The target is a DUF4162 domain-containing protein from Ktedonobacter sp.

Its sequence: MRSSSRWEVEAANPEQVCRLLAQVPILRSVTIEQGLVVIDAPHIRGRDLIHYLAQNNIWPESVRRGEEDLEHIFLRLTDKEAGL

The starting antibody Fv, each chain numbered sequentially: VH: EVQLVQSGAELKKPGESLKISCKASGYISKREFIVWVRQMPGEGLEWMGSINIYSPKPRYSLSFEGRVTFSVDKSTTTAYLQWSSLKVSDSAIYYCARQGIPSSDDDDDLPWGQGTLVTVSS VL: DIVMTQSPSSLSASVGDRVTITCRASQSISSFLNWYQQKPGKAPKVLIYAASNLLSGIPSRFSGSGSGSHFTLTISSLQPEDFATYYCQEIFNPEEYTFGQGTKVEIK

Computed backbone of the complex, before any changes:
Amino acid sequence: MRSSSRWEVEAANPEQVCRLLAQVPILRSVTIEQGLVVIDAPHIRGRDLIHYLAQNNIWPESVRRGEEDLEHIFLRLTDKEAGL
Amino acid sequence: EVQLVQSGAELKKPGESLKISCKASGYISKREFIVWVRQMPGEGLEWMGSINIYSPKPRYSLSFEGRVTFSVDKSTTTAYLQWSSLKVSDSAIYYCARQGIPSSDDDDDLPWGQGTLVTVSS
Amino acid sequence: DIVMTQSPSSLSASVGDRVTITCRASQSISSFLNWYQQKPGKAPKVLIYAASNLLSGIPSRFSGSGSGSHFTLTISSLQPEDFATYYCQEIFNPEEYTFGQGTKVEIK
Repeated sequence: MRSSSRWEVEAANPEQVCRLLAQVPILRSVTIEQGLVVIDAPHIRGRDLIHYLAQNNIWPESVRRGEEDLEHIFLRLTDKEAGL
Repeated sequence: EVQLVQSGAELKKPGESLKISCKASGYISKREFIVWVRQMPGEGLEWMGSINIYSPKPRYSLSFEGRVTFSVDKSTTTAYLQWSSLKVSDSAIYYCARQGIPSSDDDDDLPWGQGTLVTVSS
Repeated sequence: DIVMTQSPSSLSASVGDRVTITCRASQSISSFLNWYQQKPGKAPKVLIYAASNLLSGIPSRFSGSGSGSHFTLTISSLQPEDFATYYCQEIFNPEEYTFGQGTKVEIK
């Protein structure tokens, strides 16, 4: 099973967070789902993500590891085919 | 498989303009950045900056801001590096590279272009 | 700006030797570091991304480790094709993705 780590960030300005994280070359994808910043970032620890956000003066309300399910895995695969 | 093909070697005089290219072939994701790297003769690698082909706001290293211009052509997936007035100190090899992570562990799609030698001499 | 310092700047080694190259960052960069190999007259190529992830097609004798500000690249048993210059690069600070100065690995 190939590991793909979903991270969910709750922040006051999710669009600002998404724009910042879009610049990070080791994140596979960054989207906004129902006001929540959703990140696919294999090989990154939660502490690494928190450290990066703090260095850019972003202090989120929460950062949590999301759960992988078949629907999420399918959407991630189709995003690659569609070209994000 | 992604490949980056750069334009050929250039022999220029100080004060001339120059635009070199880096054409990406194969699939390019909207998250991917093309980076430019300078290597002066006998020296190490210097990050010059980056540009995203689909959202082309360039980002420049402080050392290169104001000295070069990055641009893109989305329809041909080509990135460009441009000088308005070359100096002898611009003589170097210039690489483009794709920056990101592999989409899978079996994927080796972090390619570098072959380099473009730029020689500026009076 | 983040200063990346590689050690050593050069080394001589024999085929079969274990080679360790270090890269130190002037501040924590988490795991946001790549390793590159460049052979004379050739473009660089990526060996390792995000500190420890070996790129597909790179021999398993190459490994990377570290987090924070101290990173190592190890070649467990040096081969003739491994004589090259090796660079680290931080990919943490989007204003300046700094390379280390390089480590030249030469035949003894």

Every structure and binding outcome here is computed, and none has been measured.

We begin with heavy-chain S103E, which leaves predicted binding about the same. The serine in this CDR-H3 position grazes the target's R28 and K80. Glutamate might seem a natural partner for them, but its hydrogen bond to R28 comes from its backbone, with no salt bridge. The starting Fv remains our working design.

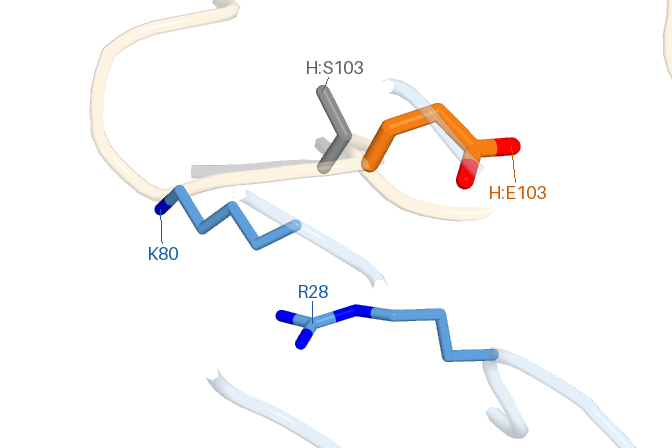
Heavy-chain S103E beside target R28 and K80, with the old side chain gray, the new one orange and target residues blue. These views use one predicted model apiece and draw its polar contacts as dashes; the discussion ignores those that don't recur across predictions.

Light-chain P94L/Y97A, both in CDR-L3, also comes out level in the prediction. Proline only brushes the target's Q23 and Y52, whereas leucine settles against V24, P25 and Y52, and heavy-chain D105 gains a salt bridge to target R28. Alanine, though, gives up the tyrosine's contact with target P25. Gain and loss may cancel, and neither substitution is kept.

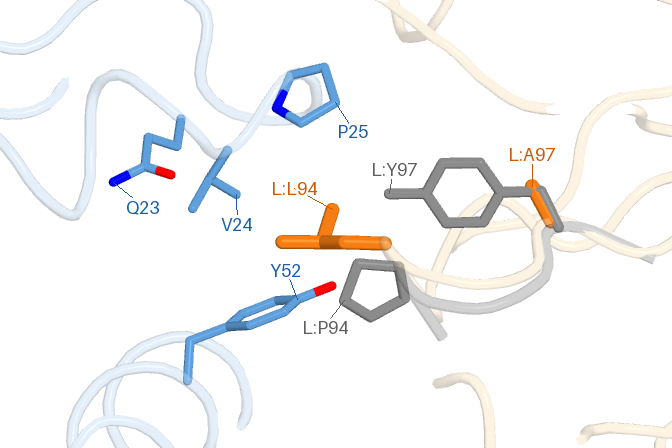
Light-chain P94L/Y97A near target Q23, V24, P25 and Y52, with the old binder overlaid on the new pose.

Light-chain P94N is expected to enhance affinity. Where proline has no side-chain hydrogen-bonding groups, asparagine offers a donor and an acceptor, and it bonds to the target's Y52 and N56. That polar match is the likely source of the gain. This becomes the working design.

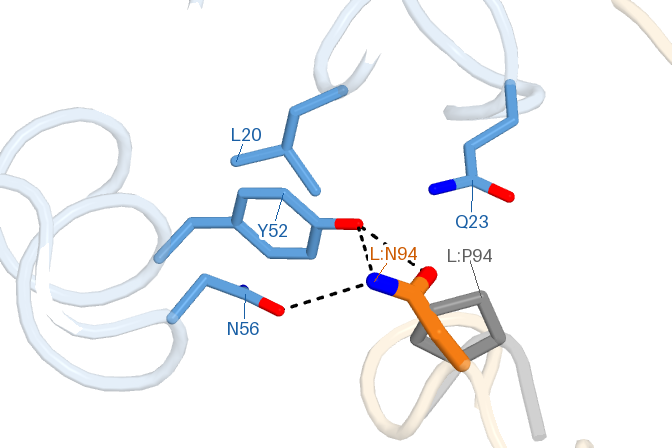
Light-chain P94N among target L20, Q23, Y52 and N56.

Nearby, light-chain I91M is predicted to diminish binding. Isoleucine rests against both P25 and I26 of the target, and methionine holds only P25. Light-chain F32 also loses contact with target D48. Both side chains are hydrophobic, so the branched shape probably matters, and we keep isoleucine.

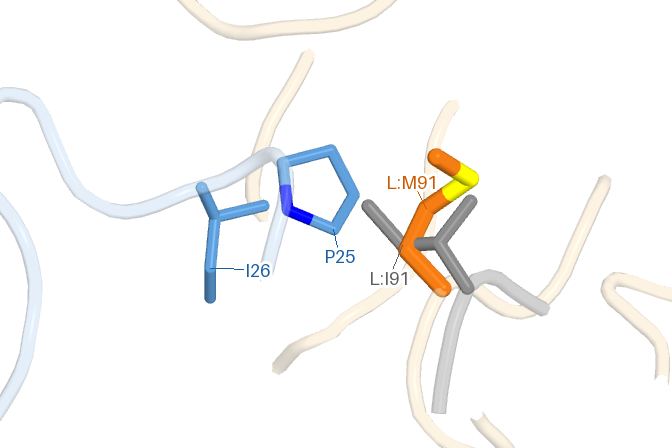
Light-chain I91M beside target P25 and I26, with the old binder overlaid on the new pose.

With light-chain S30D/F92G, the design comes out behind in the prediction. S30, in CDR-L1, sits against the target's D48 and hydrogen-bonds to H51, while F92 lies along H51, Y52 and Q55 on the same helix. The variant cannot be placed reliably, so its contacts are unknown. Charge repulsion from D48 and loss of the ring are both plausible causes, and we drop the pair.

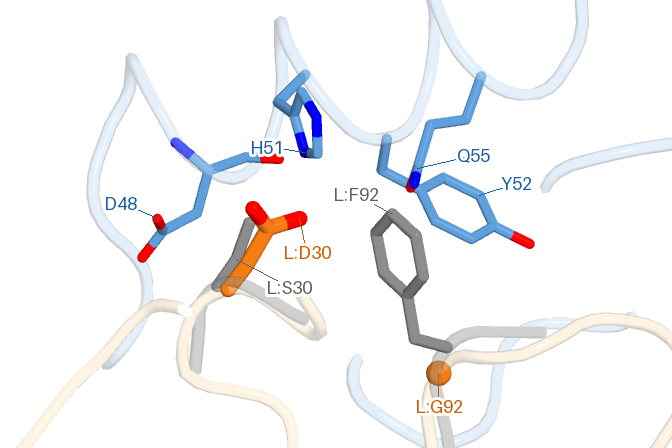
Light-chain S30D/F92G with target D48, H51, Y52 and Q55.

Light-chain S30W is expected to reduce affinity sharply, and again the pose is uncertain. Tryptophan puts a bulky ring where a small hydroxyl reaches the target's H51. Perhaps this spot beside D48 needs something both small and uncharged. Serine stays.

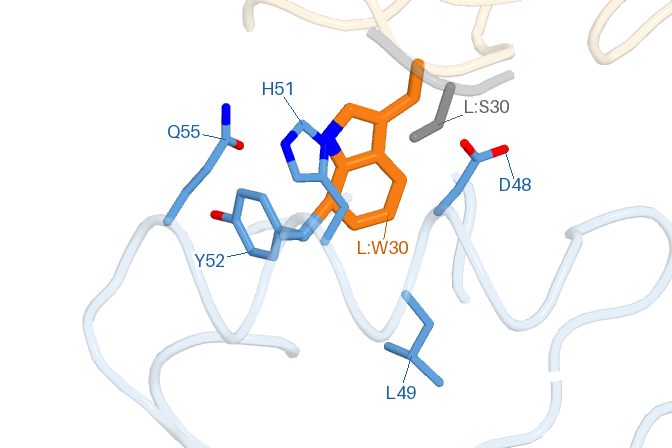
Light-chain S30W near target D48, L49, H51, Y52 and Q55.

For light-chain Y97G, the prediction is diminished binding. Glycine has nothing to set against the target's P25, and hydrogen bonds from light-chain S30 to target H51 and light-chain N94 to target N56 disappear too. The tyrosine, which we retain, may help position the loops. If so, the leucine that accompanied Y97A earlier may have masked a similar cost.

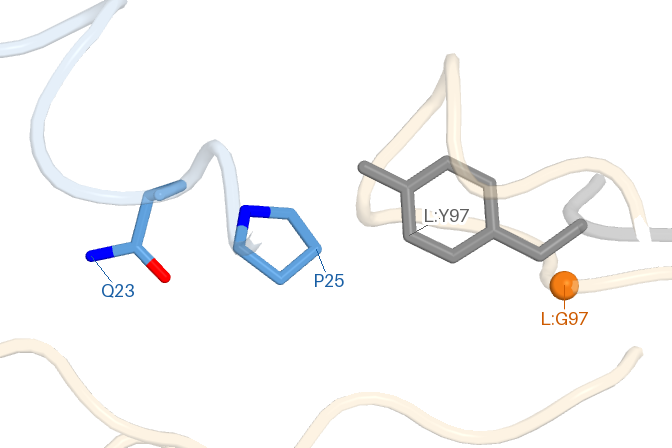
Light-chain Y97G beside target Q23 and P25.

Heavy-chain S103E combined with light-chain N53Y comes out ahead in the prediction. The glutamate, like the serine, only skims the target's R28. In CDR-L2, tyrosine gives up the asparagine's hydrogen bond to target H43 but still lies against it, and aromatic rings often pair well with histidine. Elsewhere, light-chain S67 gains a bond to target R45, while contacts with I26, L27 and D48 are lost. Since S103E alone made no difference earlier, the tyrosine is the likelier contributor. Both enter the working design.

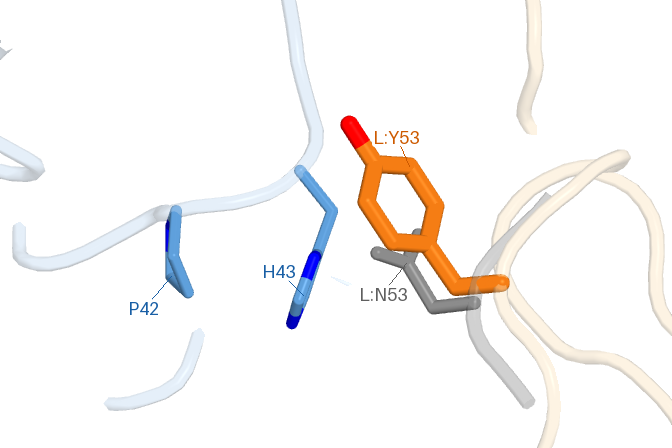
Light-chain N53Y beside target P42 and H43.

Predicted binding falls steeply with heavy-chain R59N and light-chain F92V. The long arginine in CDR-H2 hydrogen-bonds to the target's Q23, and the phenylalanine covers H51, Y52 and Q55. Both replacements are shorter and may fail to reach, but with no dependable pose we cannot apportion the loss. Neither is carried forward.

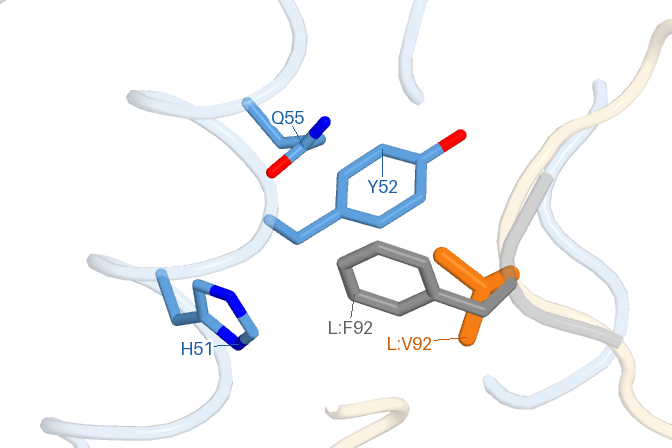
Light-chain F92V near target H51, Y52 and Q55, with the variant laid onto the earlier design's pose.

Heavy-chain I101E is expected to reduce affinity. At this CDR-H3 position, isoleucine nestles among the target's I26, R28 and P42. Glutamate forms a salt bridge with R28, a hydrogen bond to H43 and a backbone-to-backbone bond with P25, which sounds attractive. But it leaves I26 and P42, and light-chain Y49 loses its bond to target H43. The new polar contacts apparently do not repay the lost hydrophobic ones, so we set it aside.

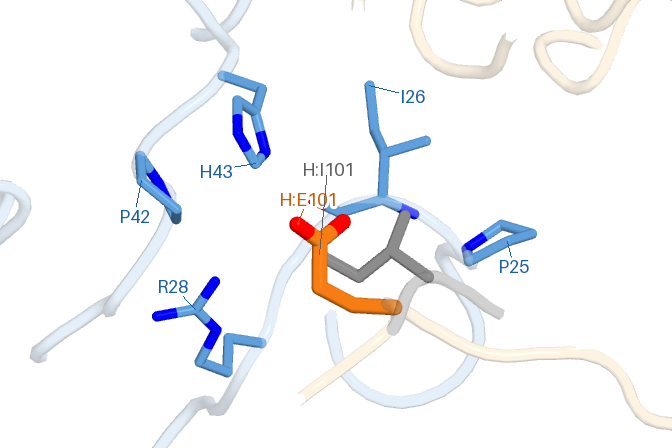
Heavy-chain I101E among target P25, I26, R28, P42 and H43, with the old binder overlaid on the new pose.

Heavy-chain N52L/I101V is predicted to boost binding. Valine also makes that backbone bond with the target's P25, yet it keeps I26, R28 and P42 and adds L27. In CDR-H2, the asparagine has no lasting contact, whereas leucine leans on target Q23, and heavy-chain S50, I51 and K57 now hydrogen-bond to that glutamine. Some contacts with target P25, I26 and R45 lapse elsewhere. Either substitution could carry the gain, and both join the working design.

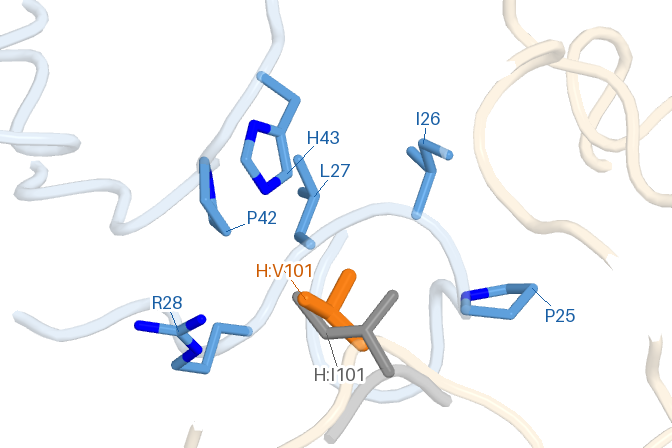
Heavy-chain I101V among target P25, I26, L27, R28, P42 and H43.

Heavy-chain F33K together with light-chain S31K comes out far behind in the prediction. The CDR-H1 lysine keeps the phenylalanine's contact with the target's Q23 and bonds to the backbone of V24, while the light-chain position stays marginal, near target D48. Meanwhile, heavy-chain I51 and R59 lose their bonds to Q23, and heavy-chain V101 leaves target L27. A disturbed hold on Q23 may be responsible, though neither lysine is tested alone. We discard both.

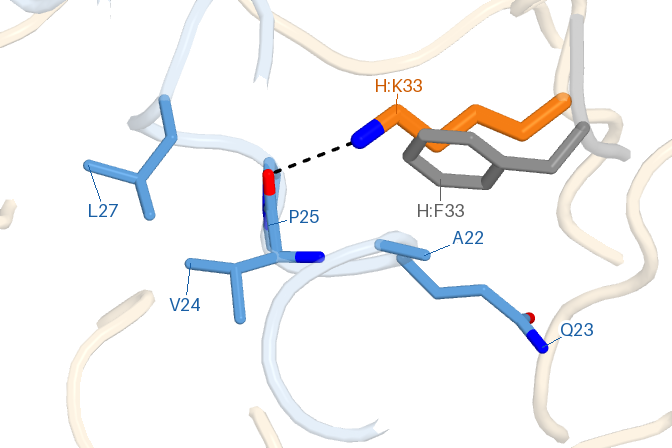
Heavy-chain F33K near target A22, Q23, V24, P25 and L27.

Light-chain Y53N, a return to the original residue, is expected to reduce affinity greatly. Asparagine recovers its hydrogen bond to the target's H43, but the pose shifts. Heavy-chain S50, I51 and L52 let go of target Q23, while heavy-chain R31 bonds to the backbone of target A22, V24 and L27. This isolates the tyrosine's value in the working design, where it stays, and suggests that its ring helps set the whole Fv's orientation.

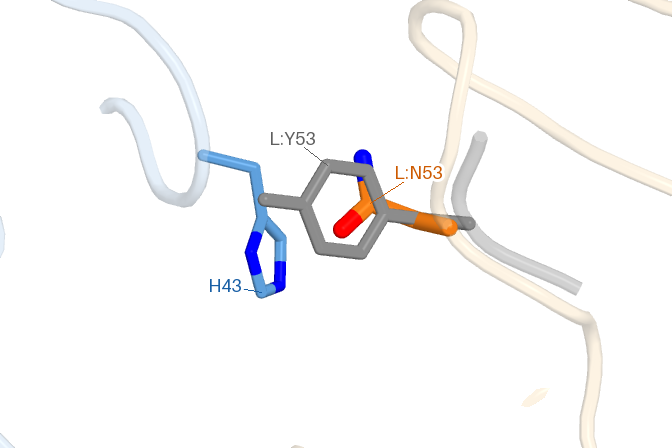
Light-chain Y53N beside target H43.

Heavy-chain Q99E, in CDR-H3, is predicted to diminish binding. Glutamate makes firmer contact with the target's P25 than glutamine does, but a proline ring offers nothing to balance its charge. We also see the same exchange, with heavy-chain R31 gaining backbone bonds as CDR-H2 loosens from target Q23. That looks like a poor trade, and we keep glutamine.

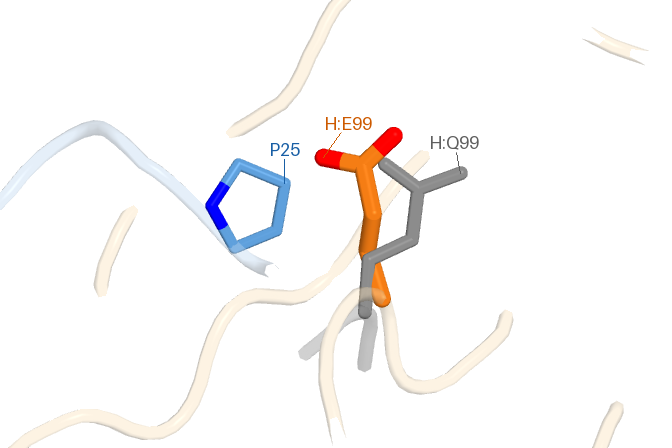
Heavy-chain Q99E beside target P25.

The prediction puts heavy-chain I53V far behind. Neither side chain has a persistent contact with the target, so direct contacts do not explain it. Bonds from heavy-chain I51 to target Q23 and light-chain Q27 to target Q55 vanish, as does heavy-chain V101's contact with target P42. Isoleucine may support the shape of CDR-H2, and it is retained.

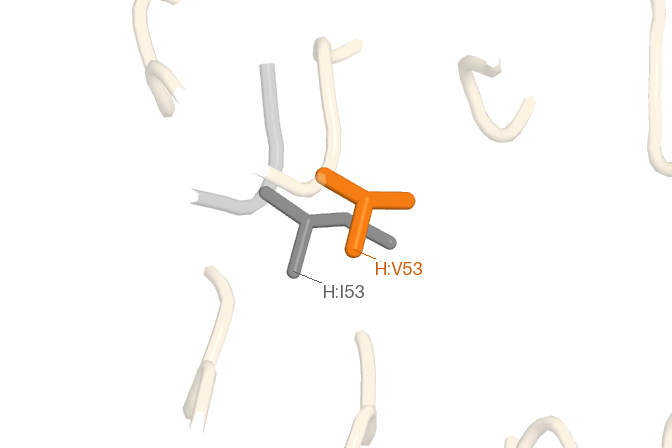
Heavy-chain I53V, with no target residue close enough to be drawn.

With light-chain F32M, we expect a large reduction in affinity. The phenylalanine in CDR-L1 spans the target's I26, I44, D48 and Y52, linking loops to helix. Methionine reaches only I26, and light-chain Q27 and F92 lose their bonds to target Q55 and N56. A flexible chain seems unable to replace the broad ring, so phenylalanine stays.

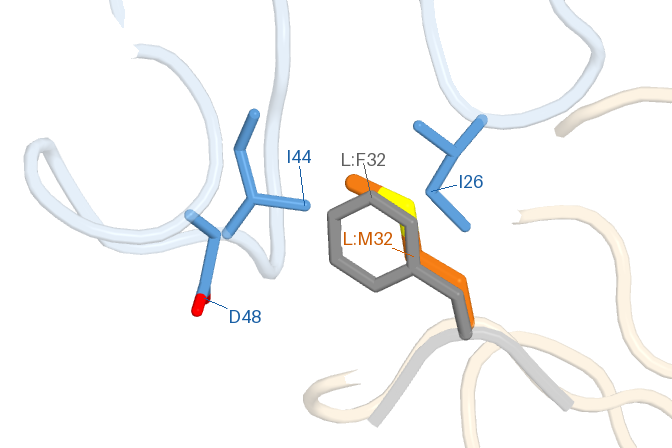
Light-chain F32M near target I26, I44 and D48, with the old binder overlaid on the new pose.

Light-chain Y97N is predicted to diminish binding severely. Asparagine hardly reaches the target's P25, and once more heavy-chain S50, I51 and L52 release target Q23 as heavy-chain R31 takes up backbone bonds. As with alanine and glycine here, the smaller residue cannot reproduce the ring's contact with proline, which may steady the wider interface. We keep tyrosine.

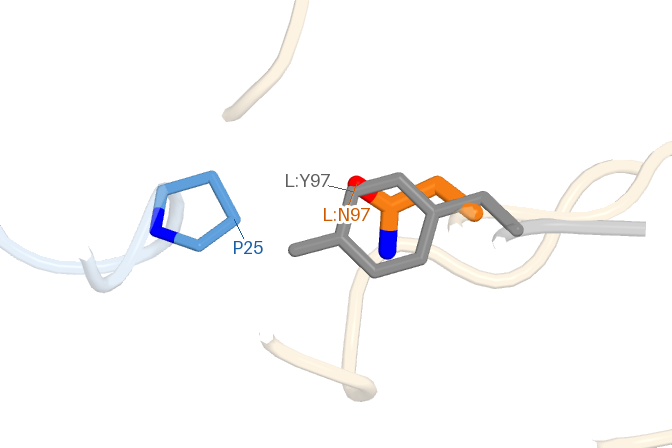
Light-chain Y97N beside target P25, with the old binder overlaid on the new pose.

The best design overall therefore carries heavy-chain N52L/I101V/S103E and light-chain N53Y/P94N. It comes out far ahead of the starting Fv in the prediction, with a confidently modelled interface.

Its sequence: VH: EVQLVQSGAELKKPGESLKISCKASGYISKREFIVWVRQMPGEGLEWMGSILIYSPKPRYSLSFEGRVTFSVDKSTTTAYLQWSSLKVSDSAIYYCARQGVPESDDDDDLPWGQGTLVTVSS VL: DIVMTQSPSSLSASVGDRVTITCRASQSISSFLNWYQQKPGKAPKVLIYAASYLLSGIPSRFSGSGSGSHFTLTISSLQPEDFATYYCQEIFNNEEYTFGQGTKVEIK

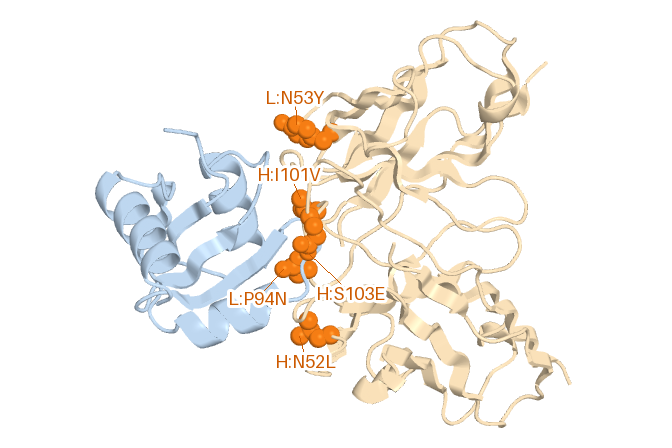
The final complex, with the target pale blue, the binder pale orange and side chains that differ from the start as orange spheres.

So what does this target want? Along its stretch from P25 to R28, the predictions favor hydrophobic shape: branched side chains at heavy-chain 101 and light-chain 91, and tyrosine at light-chain 97 against P25. Around the target's Q23, they favor heavy-chain F33 and L52, with hydrogen bonds from heavy-chain S50, I51, K57 and R59 and with heavy-chain I53 left intact. The target's H43 is best met by tyrosine at light-chain 53. Facing the helix from D48 to N56, they favor phenylalanines at light-chain 32 and 92, a small serine at light-chain 30 and a hydrogen-bonding asparagine at light-chain 94.

The predictions argue against shrinking those rings, replacing light-chain I91 or F32 with methionine, crowding light-chain 30, or putting negative charge at heavy-chain 99 or 101. They also give little reason to chase extra hydrogen bonds from heavy-chain R31 to the target's backbone, which repeatedly appear in weaker-predicted designs as the hold on Q23 slips.